The starting design is a 65-residue, four-helix minibinder set against an IclR-type helix-turn-helix (HTH) domain-containing protein from Caulobacteraceae.

Target sequence: MARLGGDYTLRTMIAVAAGLDHDYALSVVYIAILQANLAPLTEDPALAARYAGLDAVMPEDLRRPISVHALAGSLHMPYETTRRCVGRLIEKGFVKRVSRSGILTCADKLTEPGQKRLVEQQYQDTLRLVGQLKRGGIDLEGA

Starting design: SKLTKKKFFELMKNANGLEFRRFLGVIVSGLESGESLKEVVERLRKKNPEIADFLYDLIKEEAES

Co-folded model of the target and the binder:
């Protein structure tokens, strides 16, 4: 778990950073915002069940916006550094403000032309992980 | 294969890439804890059958190649 999970995590971070001018701090902040926005799905089994299907789009008002202050605290980063990262993500169209302090990721950014490269990289990383599982032996059906 | 990659791109048009990564993590953890792939995927299908079924087929194909 930890060894295989660590490699997959690193490659995911590299792929995200490639879309953010190879800025790993910016990439960490972006991923943290996304995780916070989707926290209700993790915390509420009924909500998760309701939006489990690919055609079940979670309404924006059910996503949990996050503030710069909360983001800085969760990442153990200085407030001003975090605020500048969020500002850059807004300029690039990756996140938006939806209230005085609330920040959400922009879903429409994921449909831009550069996204194909990220999806291709995700596919290759998945094949790498599956190959690693194969070397360890896979119990398909059990006893 | 080129068909499997095409299916992946179609799947990602409608899927949250973060959910896909979480499903991979759950599969790895389940296999390491002694569950079969079928057992883990059955649990995941309750949350997202399209991602779960894609991963089952991909891993089965790779295991049999």
């Amino acid at each position: 778990m930890a060894r295989l999970g660590g490699d997959y995590t690193l490659r995911t971070m590299i792929a995200v950073a490639a879309g953010l001018d190879h800025d790993y701090a910016l990439s960490v902040v972006y991923i943290a915002i996304l995780q916070a926005n989707l926290a209700p799905l993790t915390e509420d089994p009924a909500l998760a069940a309701r939006y489990a299907g690919l055609d079940a789009v979670m309404p924006e008002d059910l996503r949990r916006p996050i503030s710069v202050h909360a983001l800085a605290g969760s990442l153990h980063m200085p407030y001003e550094t975090t605020r500048r990262c969020v500002g850059r993500l807004i300029e690039k169209g990756f996140v938006k403000r939806v209230s005085r302090s609330g920040i959400l990721t922009c879903a429409d950014k994921l449909t831009e032309p550069g996204q194909k490269r990220l999806v291709e990289q995700q596919y290759q990383d998945t094949l790498r992980l599956v190959g690693q599982l194969k070397r360890g032996g896979i119990d398909l059906e059990g006893a | 294969s080129k068909l499997t990659k095409k299916k992946f791109f179609e799947l990602m048009k409608n899927a949250n890439g973060l959910e896909f990564r979480r499903f991979l993590g759950v599969i790895v953890s389940g296999l390491e804890s002694g569950e079969s792939l079928k057992e883990v995927v059955e649990r995941l299908r309750k949350k997202n059958p399209e991602i779960a079924d894609f991963l089952y087929d991909l891993i089965k194909e790779e295991a049999e190649s």

The binder's first helix lies along target Val119, Glu120 and Tyr123, and its second reaches Tyr8, Leu129 and Leu133. Its third pairs backbones with the target's Asp139–Leu140 loop, while its fourth runs from target Leu54 to Lys134.

All structures and binding effects here are computed, not measured in a laboratory. Each mutant is built on the best design so far and compared with it, and its replacements, always in the binder, carry forward only if it does better.

## Mutant 1

Glu62 rests on target Val130, and its backbone hydrogen-bonds to Lys134. Is Glu62→Val enhancing, neutral or detrimental for affinity?

Prediction: Neutral. Valine keeps both contacts and also packs against Lys134, so the acidic group seems dispensable.

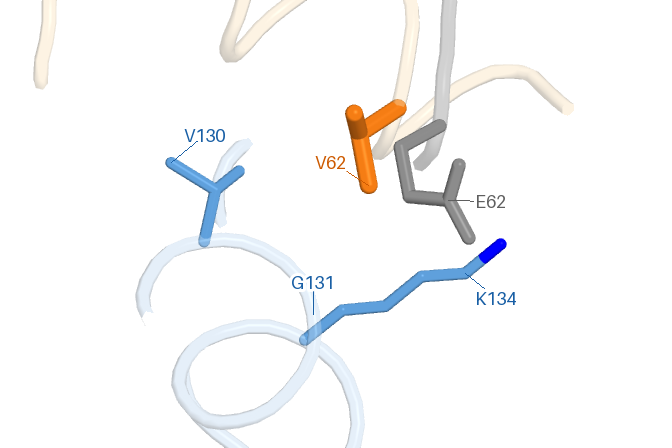
Glu62→Val near target Val130 and Lys134, with the old side chain gray, the new one orange and target residues blue. These views use one predicted model apiece and draw its polar contacts as dashes; the text goes by what most predictions agree on, which may be fewer bonds.

## Mutant 2

Leu24, in helix 2, sits among target Tyr8, Thr126 and Leu129. For binding, is Leu24→Phe an upgrade or a downgrade?

Prediction: A downgrade. The complex can no longer be modelled reliably. A rigid ring may be too bulky for the space leucine fills.

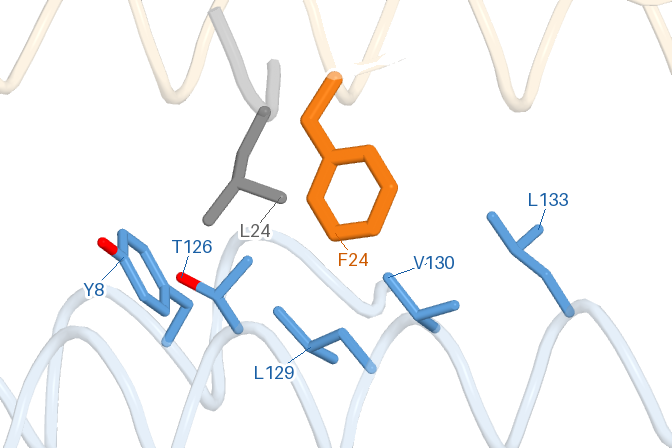
Leu24→Phe with target Tyr8, Thr126 and Leu129.

## Mutant 3

Arg21 contacts target Tyr8 and Thr12, Ile51 contacts Leu54, and Ile59 contacts Val130 and Ile138. What do Arg21→Tyr, Ile51→Val and Ile59→Met do to affinity?

Prediction: Nothing meaningful. Tyr21 keeps target Tyr8 and hydrogen-bonds to Thr9, but Val51 loses Leu54 and Met59 loses Ile138. Gains and losses may cancel.

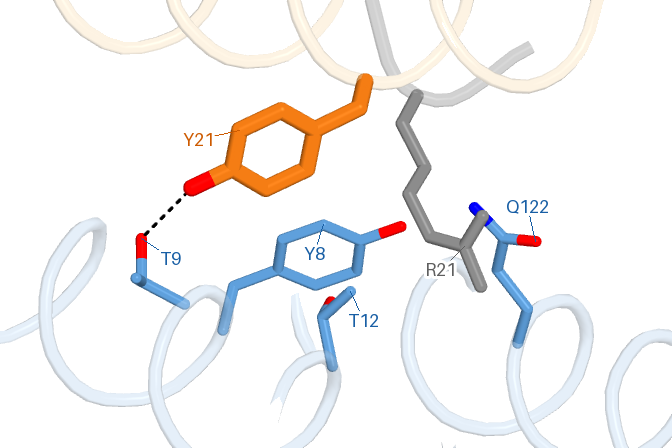
Arg21→Tyr with target Tyr8, Thr9 and Thr12.

## Mutant 4

Ala63, late in helix 4, only grazes target Lys134, Ile138 and Leu140. How does Ala63→Phe affect affinity?

Prediction: Affinity increases, and Phe63 is kept. It packs against all three, reaches target Val130 and Leu133, and makes a backbone hydrogen bond to Lys134. In this design, the ring probably helps by covering a hydrophobic patch.

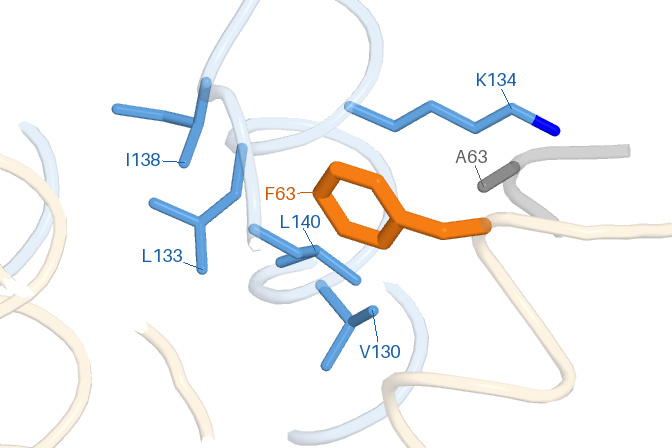
Ala63→Phe with target Val130, Leu133, Lys134, Ile138 and Leu140.

## Mutant 5

Glu32 hydrogen-bonds to the backbone of target Met1, Glu50 lies on Ala52 and Gly53, and Glu62 meets Leu127, Val130 and Lys134. Does a mutant with Glu32→Gln, Glu50→Arg and Glu62→Asp outperform the best design so far?

Prediction: No, it underperforms. Gln32 keeps its bond, but Arg50 loses target Gly53 and the shorter Asp62 loses Leu127. Backbone bonds to target Leu140 and Ala143 also disappear. No single replacement can be blamed.

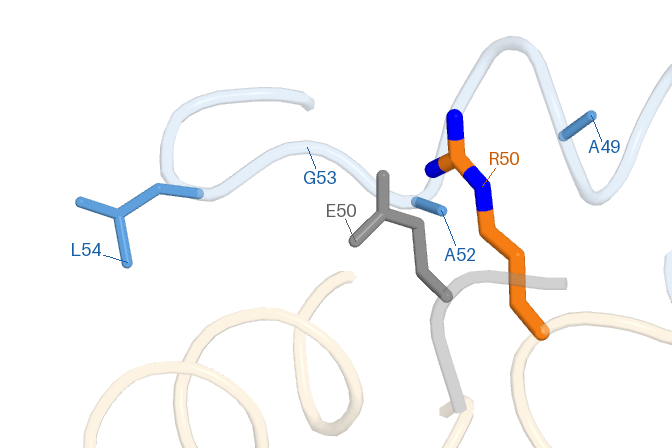
Glu50→Arg with target Ala52, Gly53 and Leu54.

## Mutant 6

Leu11 touches target Leu54, Arg21 touches Tyr8 and Thr12, and Gly25 has no lasting contact. Are Leu11→Ile, Arg21→Leu and Gly25→Leu together enhancing, neutral or detrimental?

Prediction: Enhancing, and all three are kept. Leu21 stays on target Tyr8 and Leu25 settles against Gly5, while Ile11 only brushes Leu54. A target glycine leaves room for a larger partner, and leucine favors a helix more than glycine does. Either could contribute, though the credit belongs to the set.

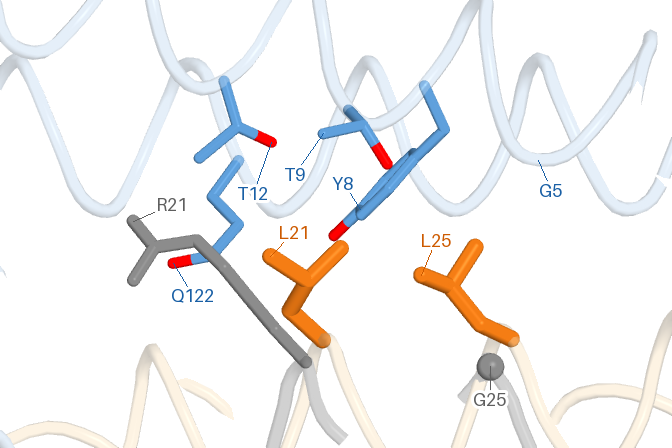
Arg21→Leu and Gly25→Leu with target Gly5, Tyr8 and Thr12.

## Mutant 7

Leu25 covers target Gly5, Glu35 skims Asp139 and Gly142, and the backbone of Ser65 bonds to Lys134. Is combining Leu25→Ala, Glu35→Lys and Ser65→Asp an upgrade or a downgrade for binding?

Prediction: A downgrade. Ala25 no longer reaches target Gly5, while the other two positions keep their contacts. That lost packing is a plausible cause, though the charge changes could matter too.

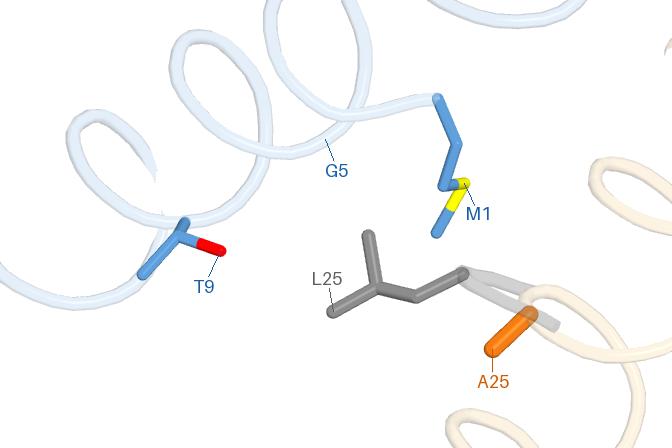
Leu25→Ala with target Met1, Gly5 and Thr9.

## Mutant 8

Asn14 hydrogen-bonds to the backbone of target Gly53 and Ala56. Leu37 packs against and bonds to target Leu140, and Glu62 meets Leu127, Val130 and Lys134. What do Asn14→Val, Leu37→Gly and Glu62→Ala do to affinity?

Prediction: They lower it. Valine's side chain cannot hydrogen-bond, and Gly37 and Ala62 keep only their backbone bonds. Any of these losses could account for the drop.

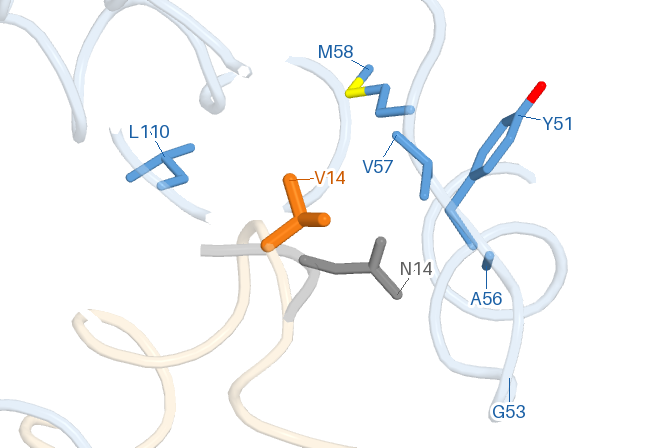
Asn14→Val with target Gly53, Ala56 and Val57.

## Mutant 9

Lys5, in helix 1, forms a salt bridge with target Glu120 and leans on Tyr123. What effect does Lys5→Glu have on affinity?

Prediction: None discernible. The salt bridge goes, but the packing on Tyr123 remains. The charge pair apparently adds little, as is common where water can reach it.

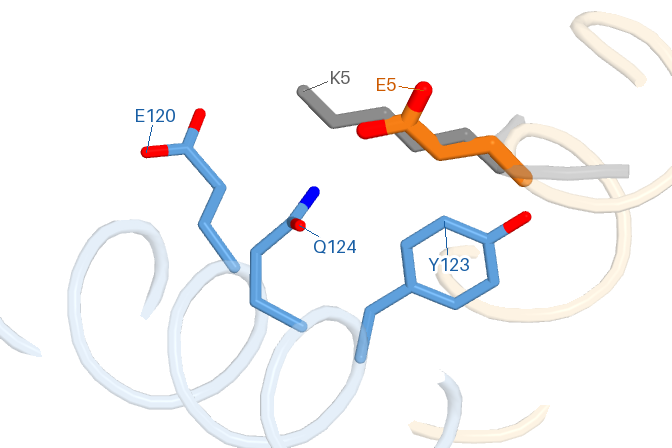
Lys5→Glu with target Glu120 and Tyr123.

## Mutant 10

Val28 lies against target Leu129 and Leu133, Ile59 against Val130 and Leu140, and Glu62 against Leu127 and Val130. Do Val28→Ile, Ile59→Trp and Glu62→Ala together beat the best design so far?

Prediction: No, the mutant falls far short. Ile28 adds target Met1, Trp59 trades Leu140 for Leu133, and Ala62 loses its packing. Backbone bonds to target Leu140 and Ala143 vanish, suggesting that added bulk may displace this end of the target.

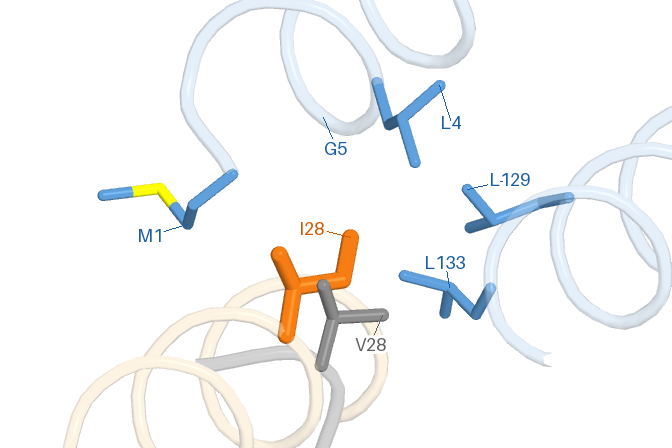
Val28→Ile with target Met1, Leu129 and Leu133.

## Mutant 11

Asn14 bonds to target Gly53 and Ala56, Val28 touches Leu129 and Leu133, and Glu50 lies along Ala52–Leu54, hydrogen-bonding to the backbone. Are Asn14→Ser, Val28→Ala and Glu50→Val enhancing, neutral or detrimental for affinity?

Prediction: Neutral. Ser14 makes only glancing contact, Ala28 keeps just target Leu133, and Val50 just Ala52. The contacts do not explain why these losses cost so little.

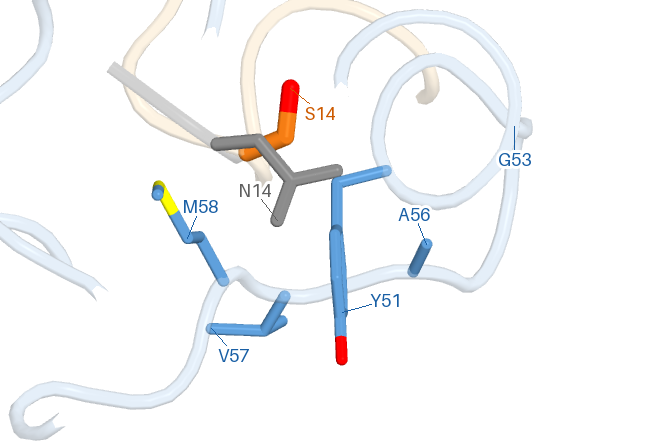
Asn14→Ser with target Tyr51, Gly53 and Ala56.

## Mutant 12

Met12 rests on target Val119, Leu18 on Ile31, Leu34 and Gln35, and Phe63 on the patch around Leu133 and Ile138. For binding, do Met12→Asp, Leu18→Tyr and Phe63→Leu make an upgrade or a downgrade?

Prediction: A large downgrade. Asp12 hydrogen-bonds to target Gln115 but puts a charge against nonpolar Val119, which is probably costly. Tyr18 loses target Ile31, and Leu63 loses Val130 and Leu133. Their separate effects are unknown.

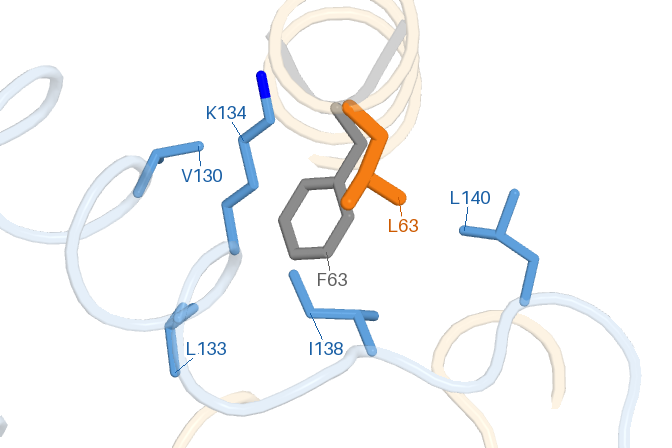
Phe63→Leu with target Val130, Leu133, Ile138 and Leu140.

## Mutant 13

Ile11, in helix 1, makes only light contact with target Leu54. What does Ile11→Lys do to affinity?

Prediction: Affinity holds steady. Lys11 packs on Leu54, presumably using its hydrocarbon stem while the charged tip stays in water.

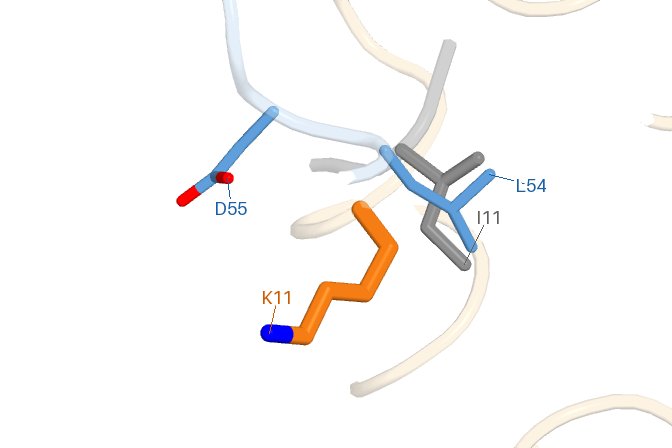
Ile11→Lys with target Leu54 and Asp55.

## Mutant 14

Phe9 contacts target Val119 and Glu120, Lys13 has no consistent partner, and Asn14 bonds to the Gly53 and Ala56 backbone. How do Phe9→Ile, Lys13→Gln and Asn14→Ser affect affinity?

Prediction: Affinity increases, and all three are kept. Ile9 adds target Lys116, Gln13 hydrogen-bonds to the Leu110 backbone, and Ser14 bonds to the Leu54 backbone while touching Asp55. These polar side chains seem to suit exposed backbone. Serine made no such bond in mutant 11, so its role likely depends on its neighbors.

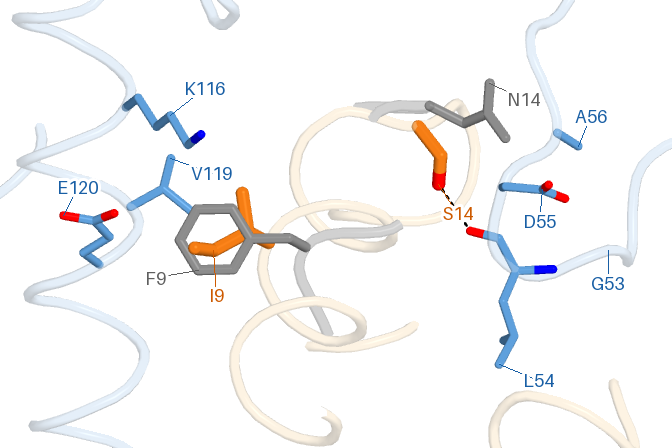
Asn14→Ser and Phe9→Ile with target Leu54, Asp55, Lys116 and Val119.

## Mutant 15

Thr4 grazes target Tyr123, Glu32 touches Leu4, and Pro49 has no regular target contact. Does a mutant with Thr4→Ile, Glu32→Gln and Pro49→Ala bind better than the best design so far?

Prediction: No, it does worse. Gln32 bonds to the backbone of target Met1 and touches Leu133, while the other two gain nothing. Binder Lys7 and Ile51 both slip off target Leu54, which may explain the decline.

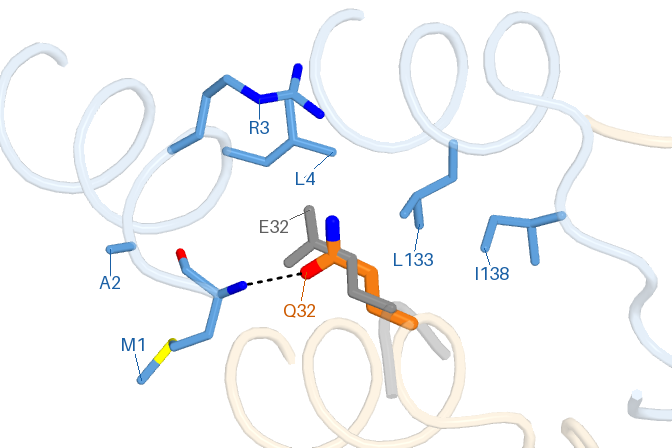
Glu32→Gln with target Met1, Leu4 and Leu133.

## Mutant 16

Ala15, in a loop, pairs backbones with target Ala56. Phe63 covers target Val130, Leu133, Lys134, Ile138 and Leu140. Are Ala15→Ser and Phe63→Ala enhancing, neutral or detrimental for affinity?

Prediction: Enhancing, and both are kept. Ser15 retains the pairing and adds a hydrogen bond to the backbone of target Met58. Ala63 packs only on target Ile138, but binder Leu37 regains a backbone bond to Asp139. These bonds may outweigh the lost packing; the ring that helped earlier is not essential here.

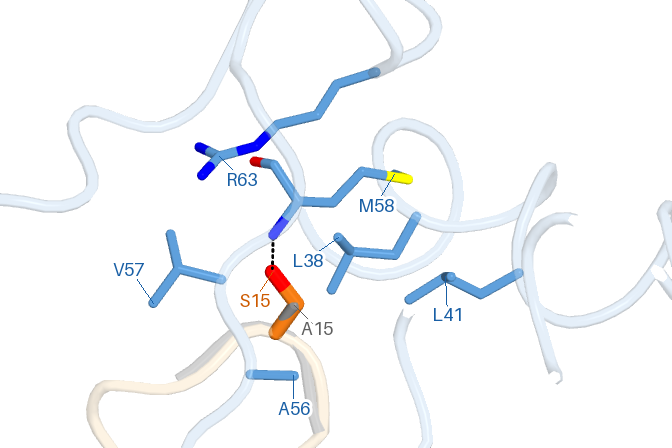
Ala15→Ser with target Ala56, Val57 and Met58.

## Mutant 17

Ile11 now packs against target Leu54. Is Ile11→Val an upgrade or a downgrade for binding?

Prediction: Neither; a sideways move. The smaller valine still reaches Leu54. Together with the lysine result, this suggests a tolerant position.

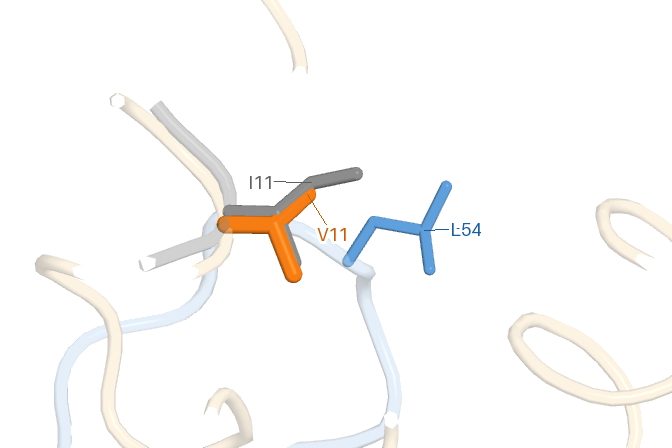
Ile11→Val with target Leu54.

## Mutant 18

Val28 sits among target Leu4, Leu129 and Leu133. Asn48 touches target Ala52 and hydrogen-bonds to its backbone, and Ile59 touches Ile138. What do Val28→Ile, Asn48→Met and Ile59→Leu do to affinity?

Prediction: They lower it sharply. Ile28 keeps the same partners, but Met48 cannot supply the hydrogen bond and Leu59 leaves Ile138. Binder Lys38 also loses its backbone bond to target Leu140. Loosening both target loops at once may explain the large fall.

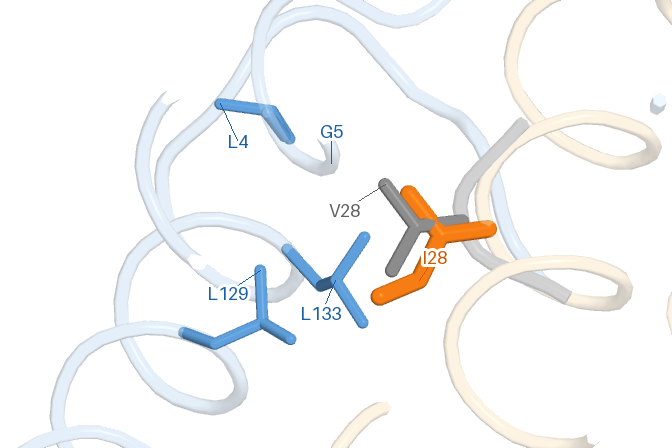
Val28→Ile with target Leu4, Leu129 and Leu133.

## Mutant 19

Ile51, in helix 4, packs against target Leu54. How does Ile51→Glu affect affinity?

Prediction: Affinity decreases. Glu51 still touches Leu54, but a carboxylate is probably a poor partner for that nonpolar side chain. Binder Glu50 also loses target Ala52.

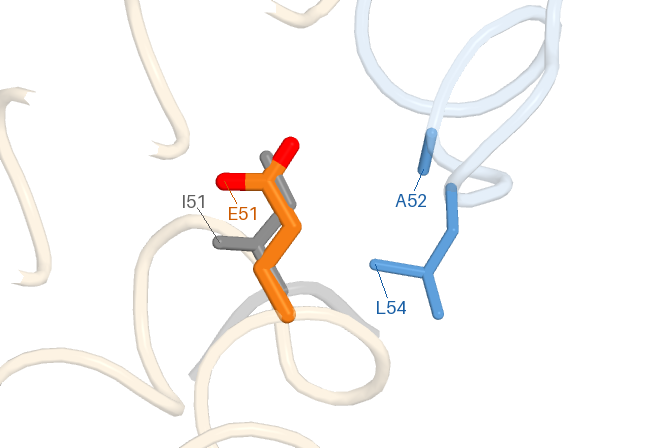
Ile51→Glu with target Ala52 and Leu54.

## What the target wants

The best design overall is mutant 16, predicted to bind far better than the start. It carries Phe9→Ile, Leu11→Ile, Lys13→Gln, Asn14→Ser, Ala15→Ser, Arg21→Leu and Gly25→Leu, with position 63 back at alanine.

Final design: SKLTKKKFIEIMQSSNGLEFLRFLLVIVSGLESGESLKEVVERLRKKNPEIADFLYDLIKEEAES

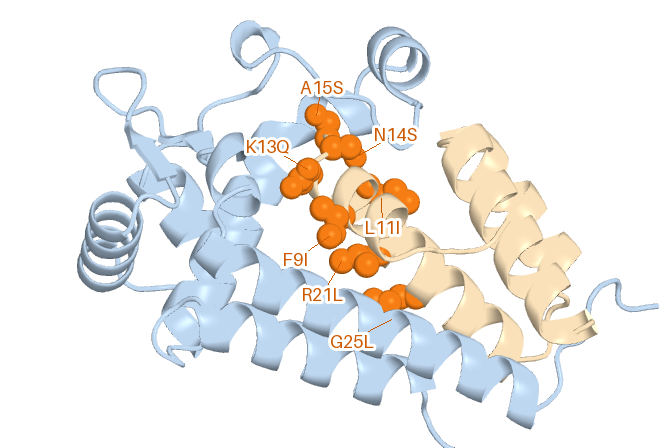
The final complex, with the target pale blue, the binder pale orange and side chains that differ from the start as orange spheres.

The predictions favor a nonpolar, aliphatic face on binder helix 2, with Leu24, Leu25 and Val28 against target Gly5, Tyr8, Leu129 and Leu133, and Leu18 against Leu34. In helix 1, binder Phe8 and Met12 cover the surface around target Val119.

Along the target's Ala52–Met58 stretch, they favor small hydrogen-bonding side chains, such as binder Ser14, Ser15 and Asn48, plus a nonpolar residue at position 51 for target Leu54. At the other end, binder Leu37 and Lys38 pair backbones with target Asp139 and Leu140, and Ile59 rests on Ile138. Binder positions 5 and 11 appear flexible in their demands, and position 63 can be large or small depending on context.

The clearest replacements to avoid are Leu24→Phe and Ile51→Glu, each unfavorable alone. With less certainty, since they come from combined changes, the predictions also disfavor aspartate at binder position 12, extra bulk at 28 and 59, loss of the hydrogen bond at 48, and anything that loosens the backbone pairing with target Leu140.